Let's begin with a histidine. It sits beside a methionine on a strand of our target, a YtkA-like domain-containing protein from Geomicrobium, facing a helical minibinder of 84 residues. Every structure and outcome here is computed, and none is measured.

Our target: MKRRMLIFVGASFLLSACNSNQEEQELTLSTEPINVEVLNDTTATLDEEWTLQVEVTQEDEPVEDANEVIIEVWTEGNKENSAMIPAEHSADGIYEAELAFQEKDTTYSIQPHVTARGMHSMPVHEVEVTDE

Our starting binder: MTLEEILRRMAELAKDSPRGRRAFRWFAETARYIFRARPNASAETRAAVLRQQFDKFLEYADPDPEKAAEFSRYFERLIERLRQ

Predicted starting complex, target first:
């Protein structure tokens, strides 16, 4: 193994292959909506840390191959400054991200943005944060 | 107009707000997916899903009524193209 520079050539070929196959890739679209549910509670204590768990199903079957799951998080009044946190599939259609609640006496809004099966779903889950 | 020409015009409409740009990225990705869906989805099924997804885009982007009407006119062109 020699050198560092020629690795970029491989990346170029991969991009070409992806582009040329994109239009001809067979895709399946179910008629049923996806269901997206945040499994965590609606209350938390200050400085509590969560493994946020987002369950994605279609016809009550797990969706393990979502194209993208991004968690939008903001505190009351601050939606324009929301954070965007990627979530990763753990198992059984559950996607996870790590969150911490560092502001008390406020409502956190957690909005997963799930793209899967030709759909985008983005329910809002609210969490009240108190000292204890 | 092709799918991509329609999407480009809608992207220009969405440019003026961060929420509009973000929501349109998700909608465009979804629209491209729906247009490519094959043997297991009829044009009627794809149109219904696309309409649901467009409604979600408008809800999130929350454009003023004039801009919403412009998006809707381009969206109807997407539906016409999908049914061809």
């Amino acid at each position: 193994m020699k050198r560092r520079m020629l690795i970029f050539v491989g990346a170029s070929f991969l991009l070409s292959a992806c582009n040329s196959n994109q239009e001809e890739q067979e895709l399946t679209l179910s008629t049923e909506p996806i269901n997206v549910e945040v499994l965590n509670d609606t209350t938390a204590t200050l400085d509590e840390e969560w493994t946020l768990q987002v369950e994605v199903t279609q016809e009550d079957e797990p969706v393990e191959d979502a194209n993208e799951v991004i968690i939008e998080v903001w505190t009351e009044g601050n939606k324009e400054n929301s954070a965007m946190i990627p979530a990763e599939h753990s198992a059984d259609g559950i996607y996870e991200a790590e969150l911490a609640f560092q502001e008390k006496d406020t409502t956190y809004s957690i909005q997963p943005h799930v793209t899967a099966r030709g759909m985008h779903s983005m329910p809002v889950h609210e969490v009240e944060v108190t000292d204890e | 107009m092709t799918l991509e020409e329609i999407l480009r015009r809608m992207a220009e409409l969405a440019k003026d707000s961060p929420r509009g740009r973000r929501a349109f990225r998700w909608f465009a990705e979804t629209a491209r997916y729906i247009f490519r869906a094959r043997p297991n989805a009829s044009a009627e099924t794809r149109a219904a899903v696309l309409r649901q997804q467009f409604d979600k885009f408008l809800e999130y982007a929350d454009p003023d009524p004039e801009k919403a009407a412009e998006f809707s006119r381009y969206f109807e062109r997407l539906i016409e193209r999908l049914r061809q």

## Round 1: position 38

We mutate the binder's arginine 38, which grazes target Leu27 from helix 2, to methionine. With this mutation, the binder is predicted to bind less avidly, so we keep the original. The variant cannot be placed confidently, leaving the reason uncertain; perhaps the acidic target loop nearby favors a positive charge.

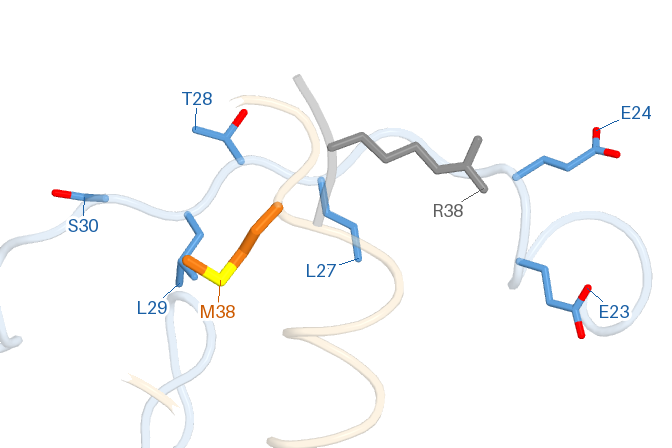
Arginine 38 to methionine, overlaid on the earlier pose near target Leu27, with the old side chain gray, the new orange and the target blue. Only one of the repeated predictions is pictured each time, with dashes for its possible hydrogen bonds; some don't hold up in repeat predictions, and the text doesn't count them.

## Round 2: position 56

On helix 3, lysine 56, which brushes target His120 and Met122, goes to aspartate. The predicted verdict is a large improvement, and we carry it forward. Aspartate brushes the same residues, so the contacts don't explain the gain.

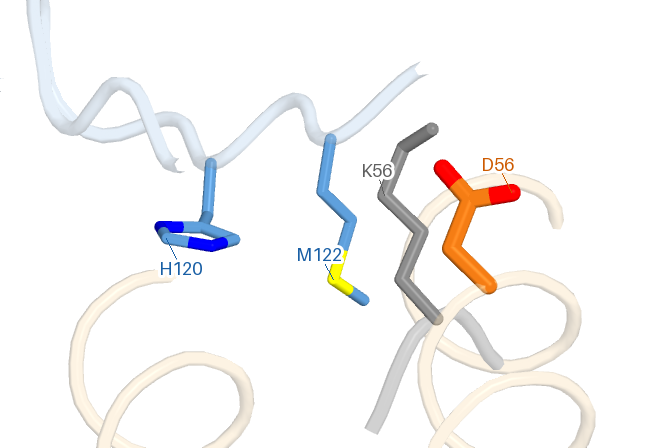
Lysine 56 to aspartate, beside target His120 and Met122.

## Round 3: position 57

Next door, phenylalanine 57, with no lasting target contact, goes to leucine. Against the best design so far, this variant wins on predicted affinity by a wide margin, and we keep it. Leucine settles against target His120 and Met122, probably fitting where the rigid ring could not.

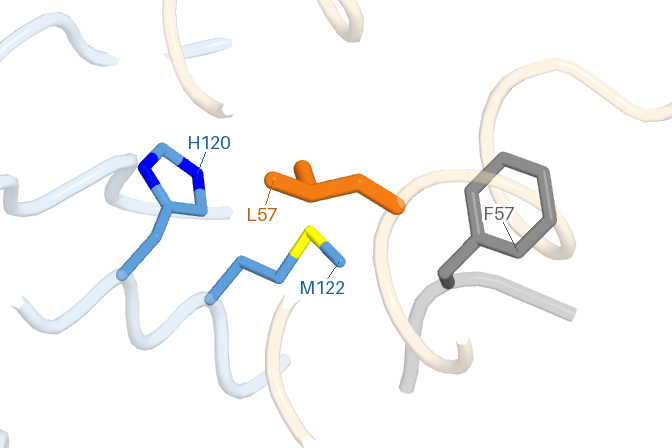
Phenylalanine 57 to leucine, beside target His120 and Met122.

## Round 4: positions 38, 53 and 57

We take arginine 38 to leucine, glutamine 53 to methionine and leucine 57 to glycine. Arg38 currently meets target Glu26 and Leu27, Gln53 meets Met119 and the His120 backbone, and Leu57 meets His120 and Met122. If you make these mutations, predicted binding drops sharply, so we discard them. No reliable pose emerges. Glycine removes packing and may loosen the helix, but we can't apportion blame.

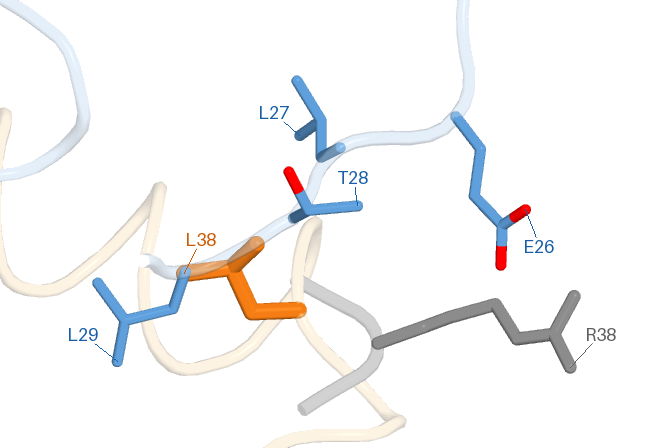
Arginine 38 to leucine, overlaid on the earlier pose near target Glu26 and Leu27.

## Round 5: positions 25, 29 and 49

Now arginine 25 goes to phenylalanine, glutamate 29 to glutamine and valine 49 to isoleucine. Arg25 forms a salt bridge with target Glu68, Glu29 contacts Asn67 and Thr115, and Val49 grazes Met119. With these, the binder is expected to bind far less avidly, and we move on without them. Ile49 reaches target Thr31, but the salt bridge goes, as do hydrogen bonds to Asn67 and Glu68. Those polar losses probably outweigh the new packing.

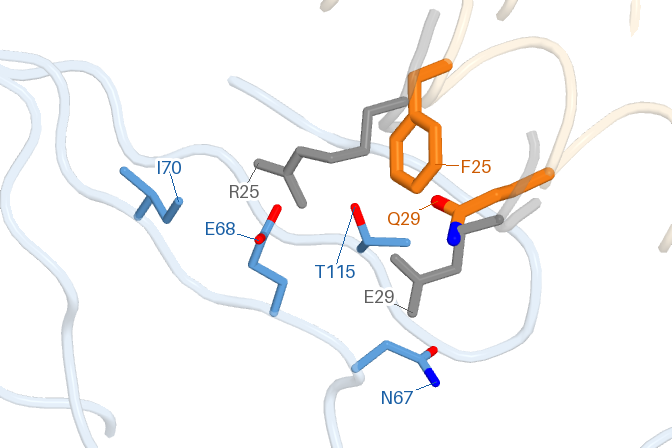
Arginine 25 to phenylalanine and glutamate 29 to glutamine, near target Asn67, Glu68 and Thr115.

## Round 6: positions 19, 25 and 33

We change arginine 19 to leucine, arginine 25 to lysine and tyrosine 33 to leucine. The arginines pair with target Glu72 and Glu68 respectively; Tyr33 lies against Arg117 and Gly118 and hydrogen-bonds to the Thr28 backbone. In summary, a large predicted setback, which we drop. The pose shifts, both salt bridges vanish, and Leu33 retains only target Gly118. Lysine keeps the charge, but may lack arginine's reach.

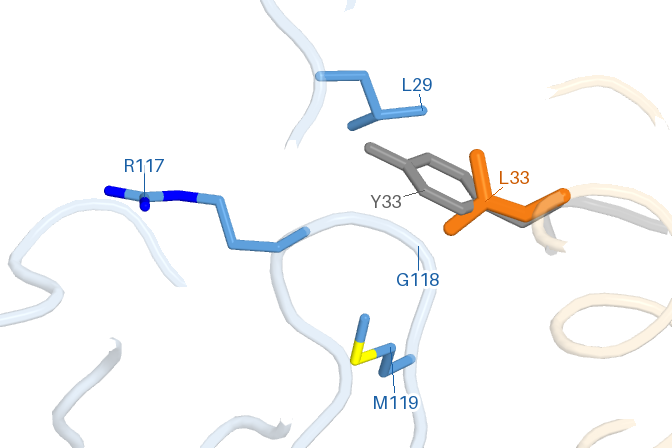
Tyrosine 33 to leucine near target Arg117 and Gly118, with the old binder overlaid on the new pose.

## Round 7: positions 18, 22 and 52

Here proline 18 goes to arginine, arginine 22 to phenylalanine and glutamine 52 to arginine. Only Arg22 has a steady partner, target Met84. This variant beats the best design so far on predicted affinity, and replaces it. Arg18 hydrogen-bonds to target Glu80's backbone and Ser82, Phe22 spreads across Ile70, Met84 and His113, and Arg52 skims the surface. An aromatic ring plausibly suits that largely nonpolar patch, though no mutation is isolated.

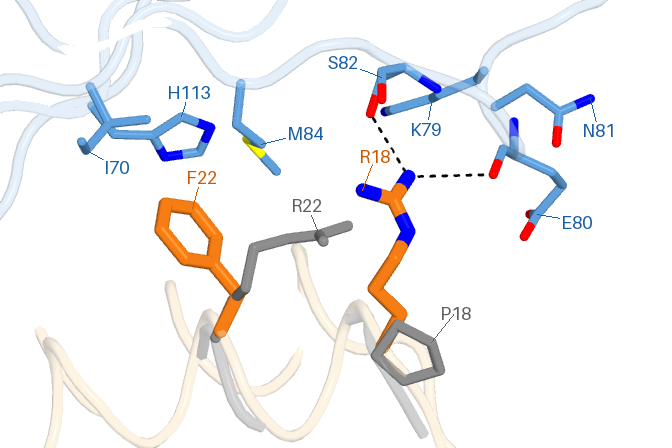
Proline 18 to arginine and arginine 22 to phenylalanine, near target Ile70, Ser82 and Met84.

## Round 8: positions 30, 33 and 38

We try threonine 30 to histidine, tyrosine 33 to methionine and arginine 38 to valine. Thr30 rests on target Gly118 and Met119, Tyr33 spans the Leu27 and Arg117 loops, and Arg38 bonds to Leu27, backbone to backbone. Make these mutations and predicted binding goes down, so we leave them. His30 bonds to target Gly118's backbone and Val38 meets Leu29 and Thr31, but the backbone bonds to Leu27 and Thr28 disappear, possibly loosening that loop.

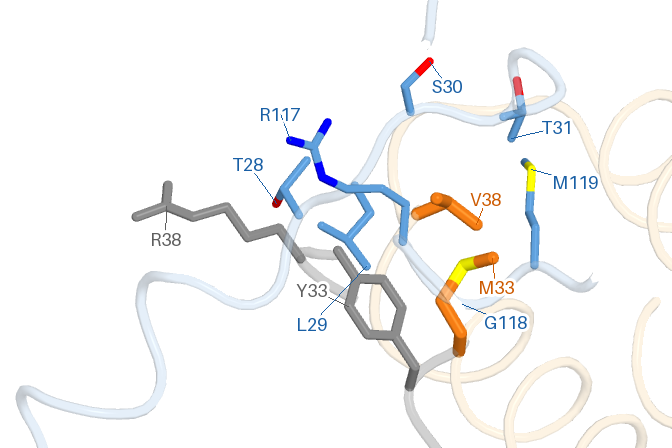
Tyrosine 33 to methionine and arginine 38 to valine, near target Thr28, Leu29 and Gly118.

## Round 9: position 53

Glutamine 53, lying against target Met119 and bonded to His120's backbone, goes to threonine. With threonine, the binder is predicted to bind about as before, and we keep glutamine for now. The shorter side chain only grazes that stretch, and Arg19 loses its salt bridge to target Glu72, suggesting neither interaction is essential.

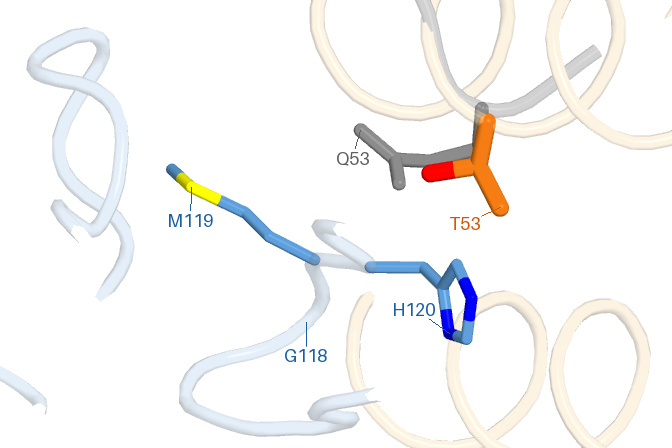
Glutamine 53 to threonine, beside target Gly118, Met119 and His120.

## Round 10: positions 26, 33 and 36

We take tryptophan 26 to phenylalanine, tyrosine 33 to glutamine and arginine 36 to glutamate. Trp26 touches target His120, Tyr33 spans its two loops, and Arg36 touches Leu27. The predicted verdict is a major setback, and none stays. Phe26 still meets target His120 and Gln33 finds new hydrogen bonds, but packing on Leu27 and Leu29 thins. That may be the cost, along with negative charge near an acidic loop.

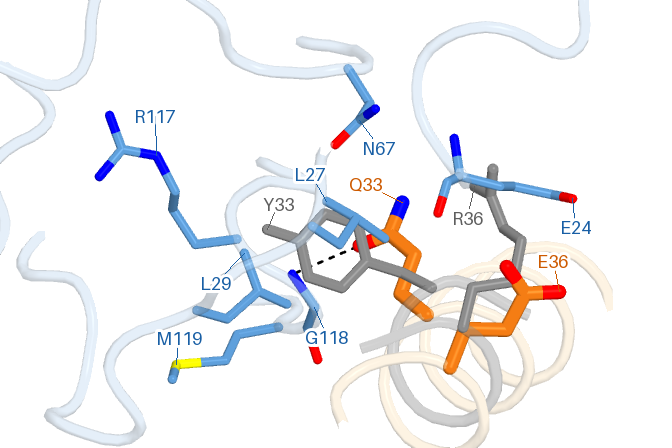
Tyrosine 33 to glutamine and arginine 36 to glutamate, near target Leu27, Leu29 and Asn67.

## Round 11: positions 48, 53 and 64

Now alanine 48 goes to isoleucine, glutamine 53 to threonine and aspartate 64 to serine. Only Gln53 holds the target, at Met119 and His120. Against the best design so far, this variant wins on predicted affinity, and we adopt it. Ile48 reaches target Thr31, Thr53 bonds to Gly118's backbone, and Trp26 regains a hydrogen bond to Glu68; Ser64 has no steady partner. Threonine alone was neutral, so the added packing or the combination may be responsible.

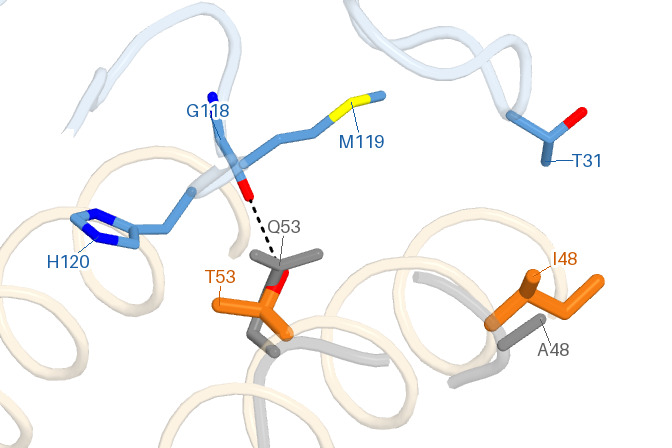
Alanine 48 to isoleucine and glutamine 53 to threonine, near target Thr31 and Gly118.

## Round 12: position 30

Threonine 30, resting on target Gly118 and Met119, goes to serine. If you make this mutation, predicted binding stays put, so threonine remains. Serine keeps only Gly118, but the binder's Thr53 picks up Met119, perhaps compensating for the missing methyl group.

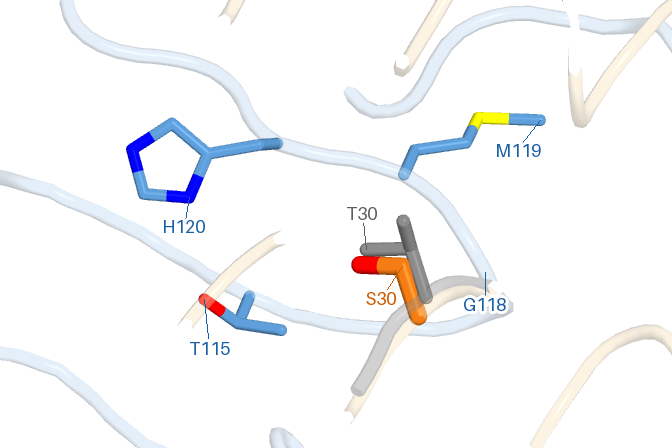
Threonine 30 to serine, beside target Gly118 and Met119.

## Round 13: positions 37, 45 and 49

We change alanine 37 to phenylalanine, threonine 45 to serine and valine 49 to tyrosine. Ala37 grazes target Leu27 and Leu29, while the others cover Leu29 and Thr31, with Val49 also reaching Met119. With these, the binder is expected to bind much less avidly, and we reject them. Tyr49 bonds to target Thr31's backbone, but all three positions lose Leu29. Bulky rings may fit poorly around that leucine.

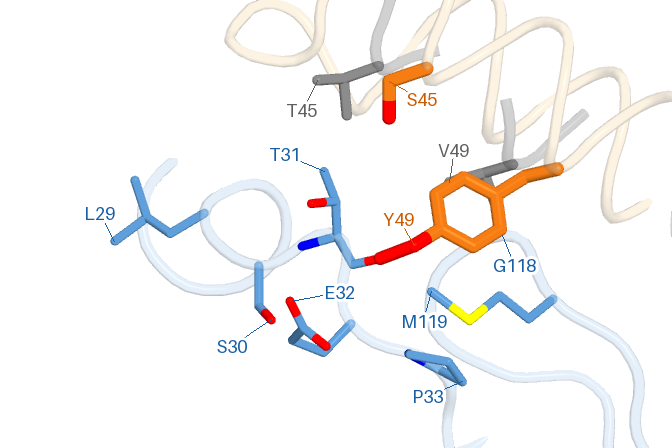
Threonine 45 to serine and valine 49 to tyrosine, near target Leu29, Thr31 and Met119.

## Round 14: position 26

Tryptophan 26, which hydrogen-bonds to target Glu68 and lies against His113 and His120, goes to proline. In summary, a severe predicted setback, so tryptophan stays. Only the His120 contact survives. Proline lacks the broad ring and its hydrogen-bond donor, and probably distorts helix 2.

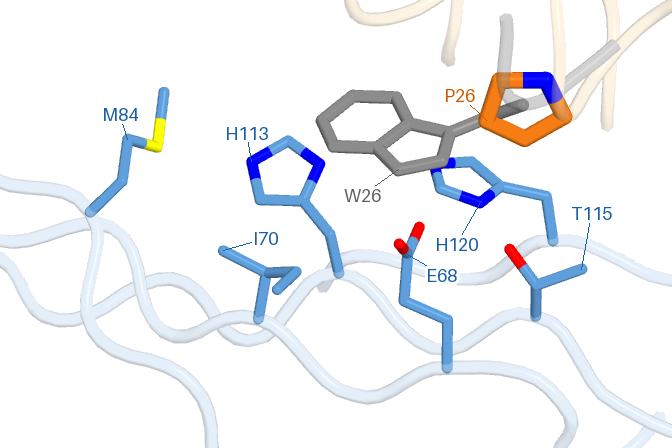
Tryptophan 26 to proline, near target Glu68, His113 and His120.

## Round 15: position 18

Arginine 18, hydrogen-bonded to target Ser82, goes to aspartate. Against the best design so far, this variant ties on predicted affinity, and we retain arginine. Aspartate makes no lasting contact, so those bonds at the rim probably contribute little.

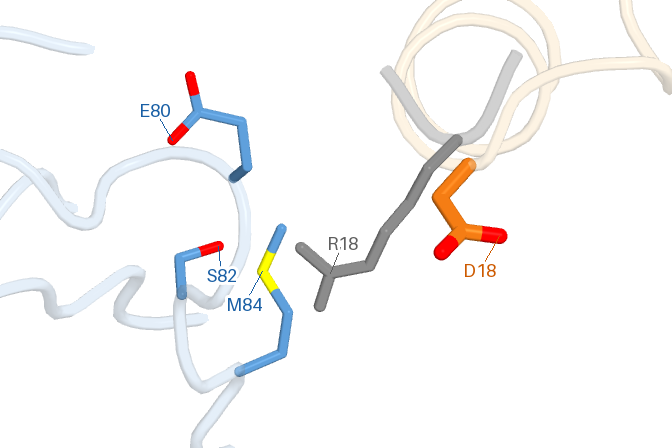
Arginine 18 to aspartate, near target Glu80 and Ser82.

## Round 16: positions 19, 25 and 57

We take arginine 19 to phenylalanine, arginine 25 to tyrosine and leucine 57 to valine. They currently meet target Lys79, Glu68 and His120, respectively. Make these mutations and predicted binding falls steeply, so we discard them. Phe19 lies against target Lys79 and Glu80, but Tyr25 cannot form the salt bridge, and Val57 only grazes Met122. Either loss could contribute.

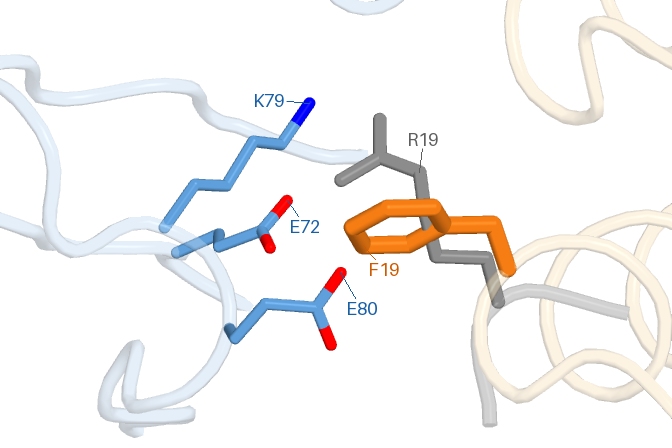
Arginine 19 to phenylalanine, near target Glu72, Lys79 and Glu80.

## What this target wants

The best design overall comes from round 11, with a confidently modelled interface and far stronger predicted binding than the start.

Its sequence: MTLEEILRRMAELAKDSRRGRFAFRWFAETARYIFRARPNASAETRAIVLRRTFDDLLEYADPSPEKAAEFSRYFERLIERLRQ

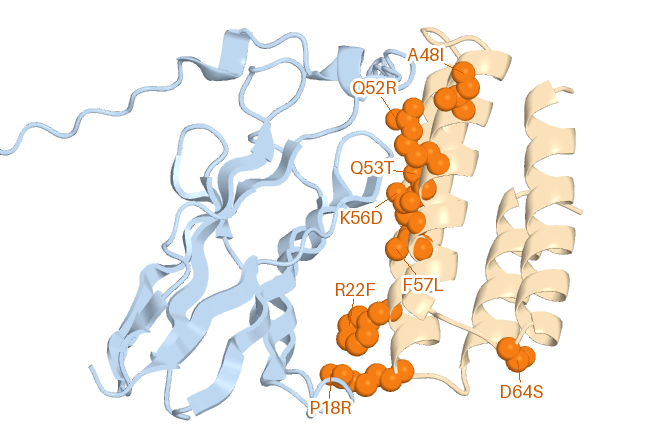
The final complex, target pale blue and binder pale orange, with side chains that differ from the start as orange spheres.

On the binder's helix 3, the predictions favor leucine at 57, against target His120, and aspartate over lysine at 56. On helix 2, they favor tryptophan at 26, reaching target Glu68, His113 and His120. The binder's Tyr60 also contacts target Glu72, His113 and Met122, but is untested.

Less directly, because these positions changed in groups, they favor arginine at 25 for target Glu68, an aromatic at 22 over Met84, tyrosine at 33 bridging the loops, and aliphatic side chains at 48 and 49 by Thr31.

Binder positions 18, 30 and 53 tolerate the single substitutions tried. The predictions caution against proline at 26, replacing Arg38, shrinking Leu57, putting bulky rings beside target Leu29, and giving up the salt bridge to Glu68.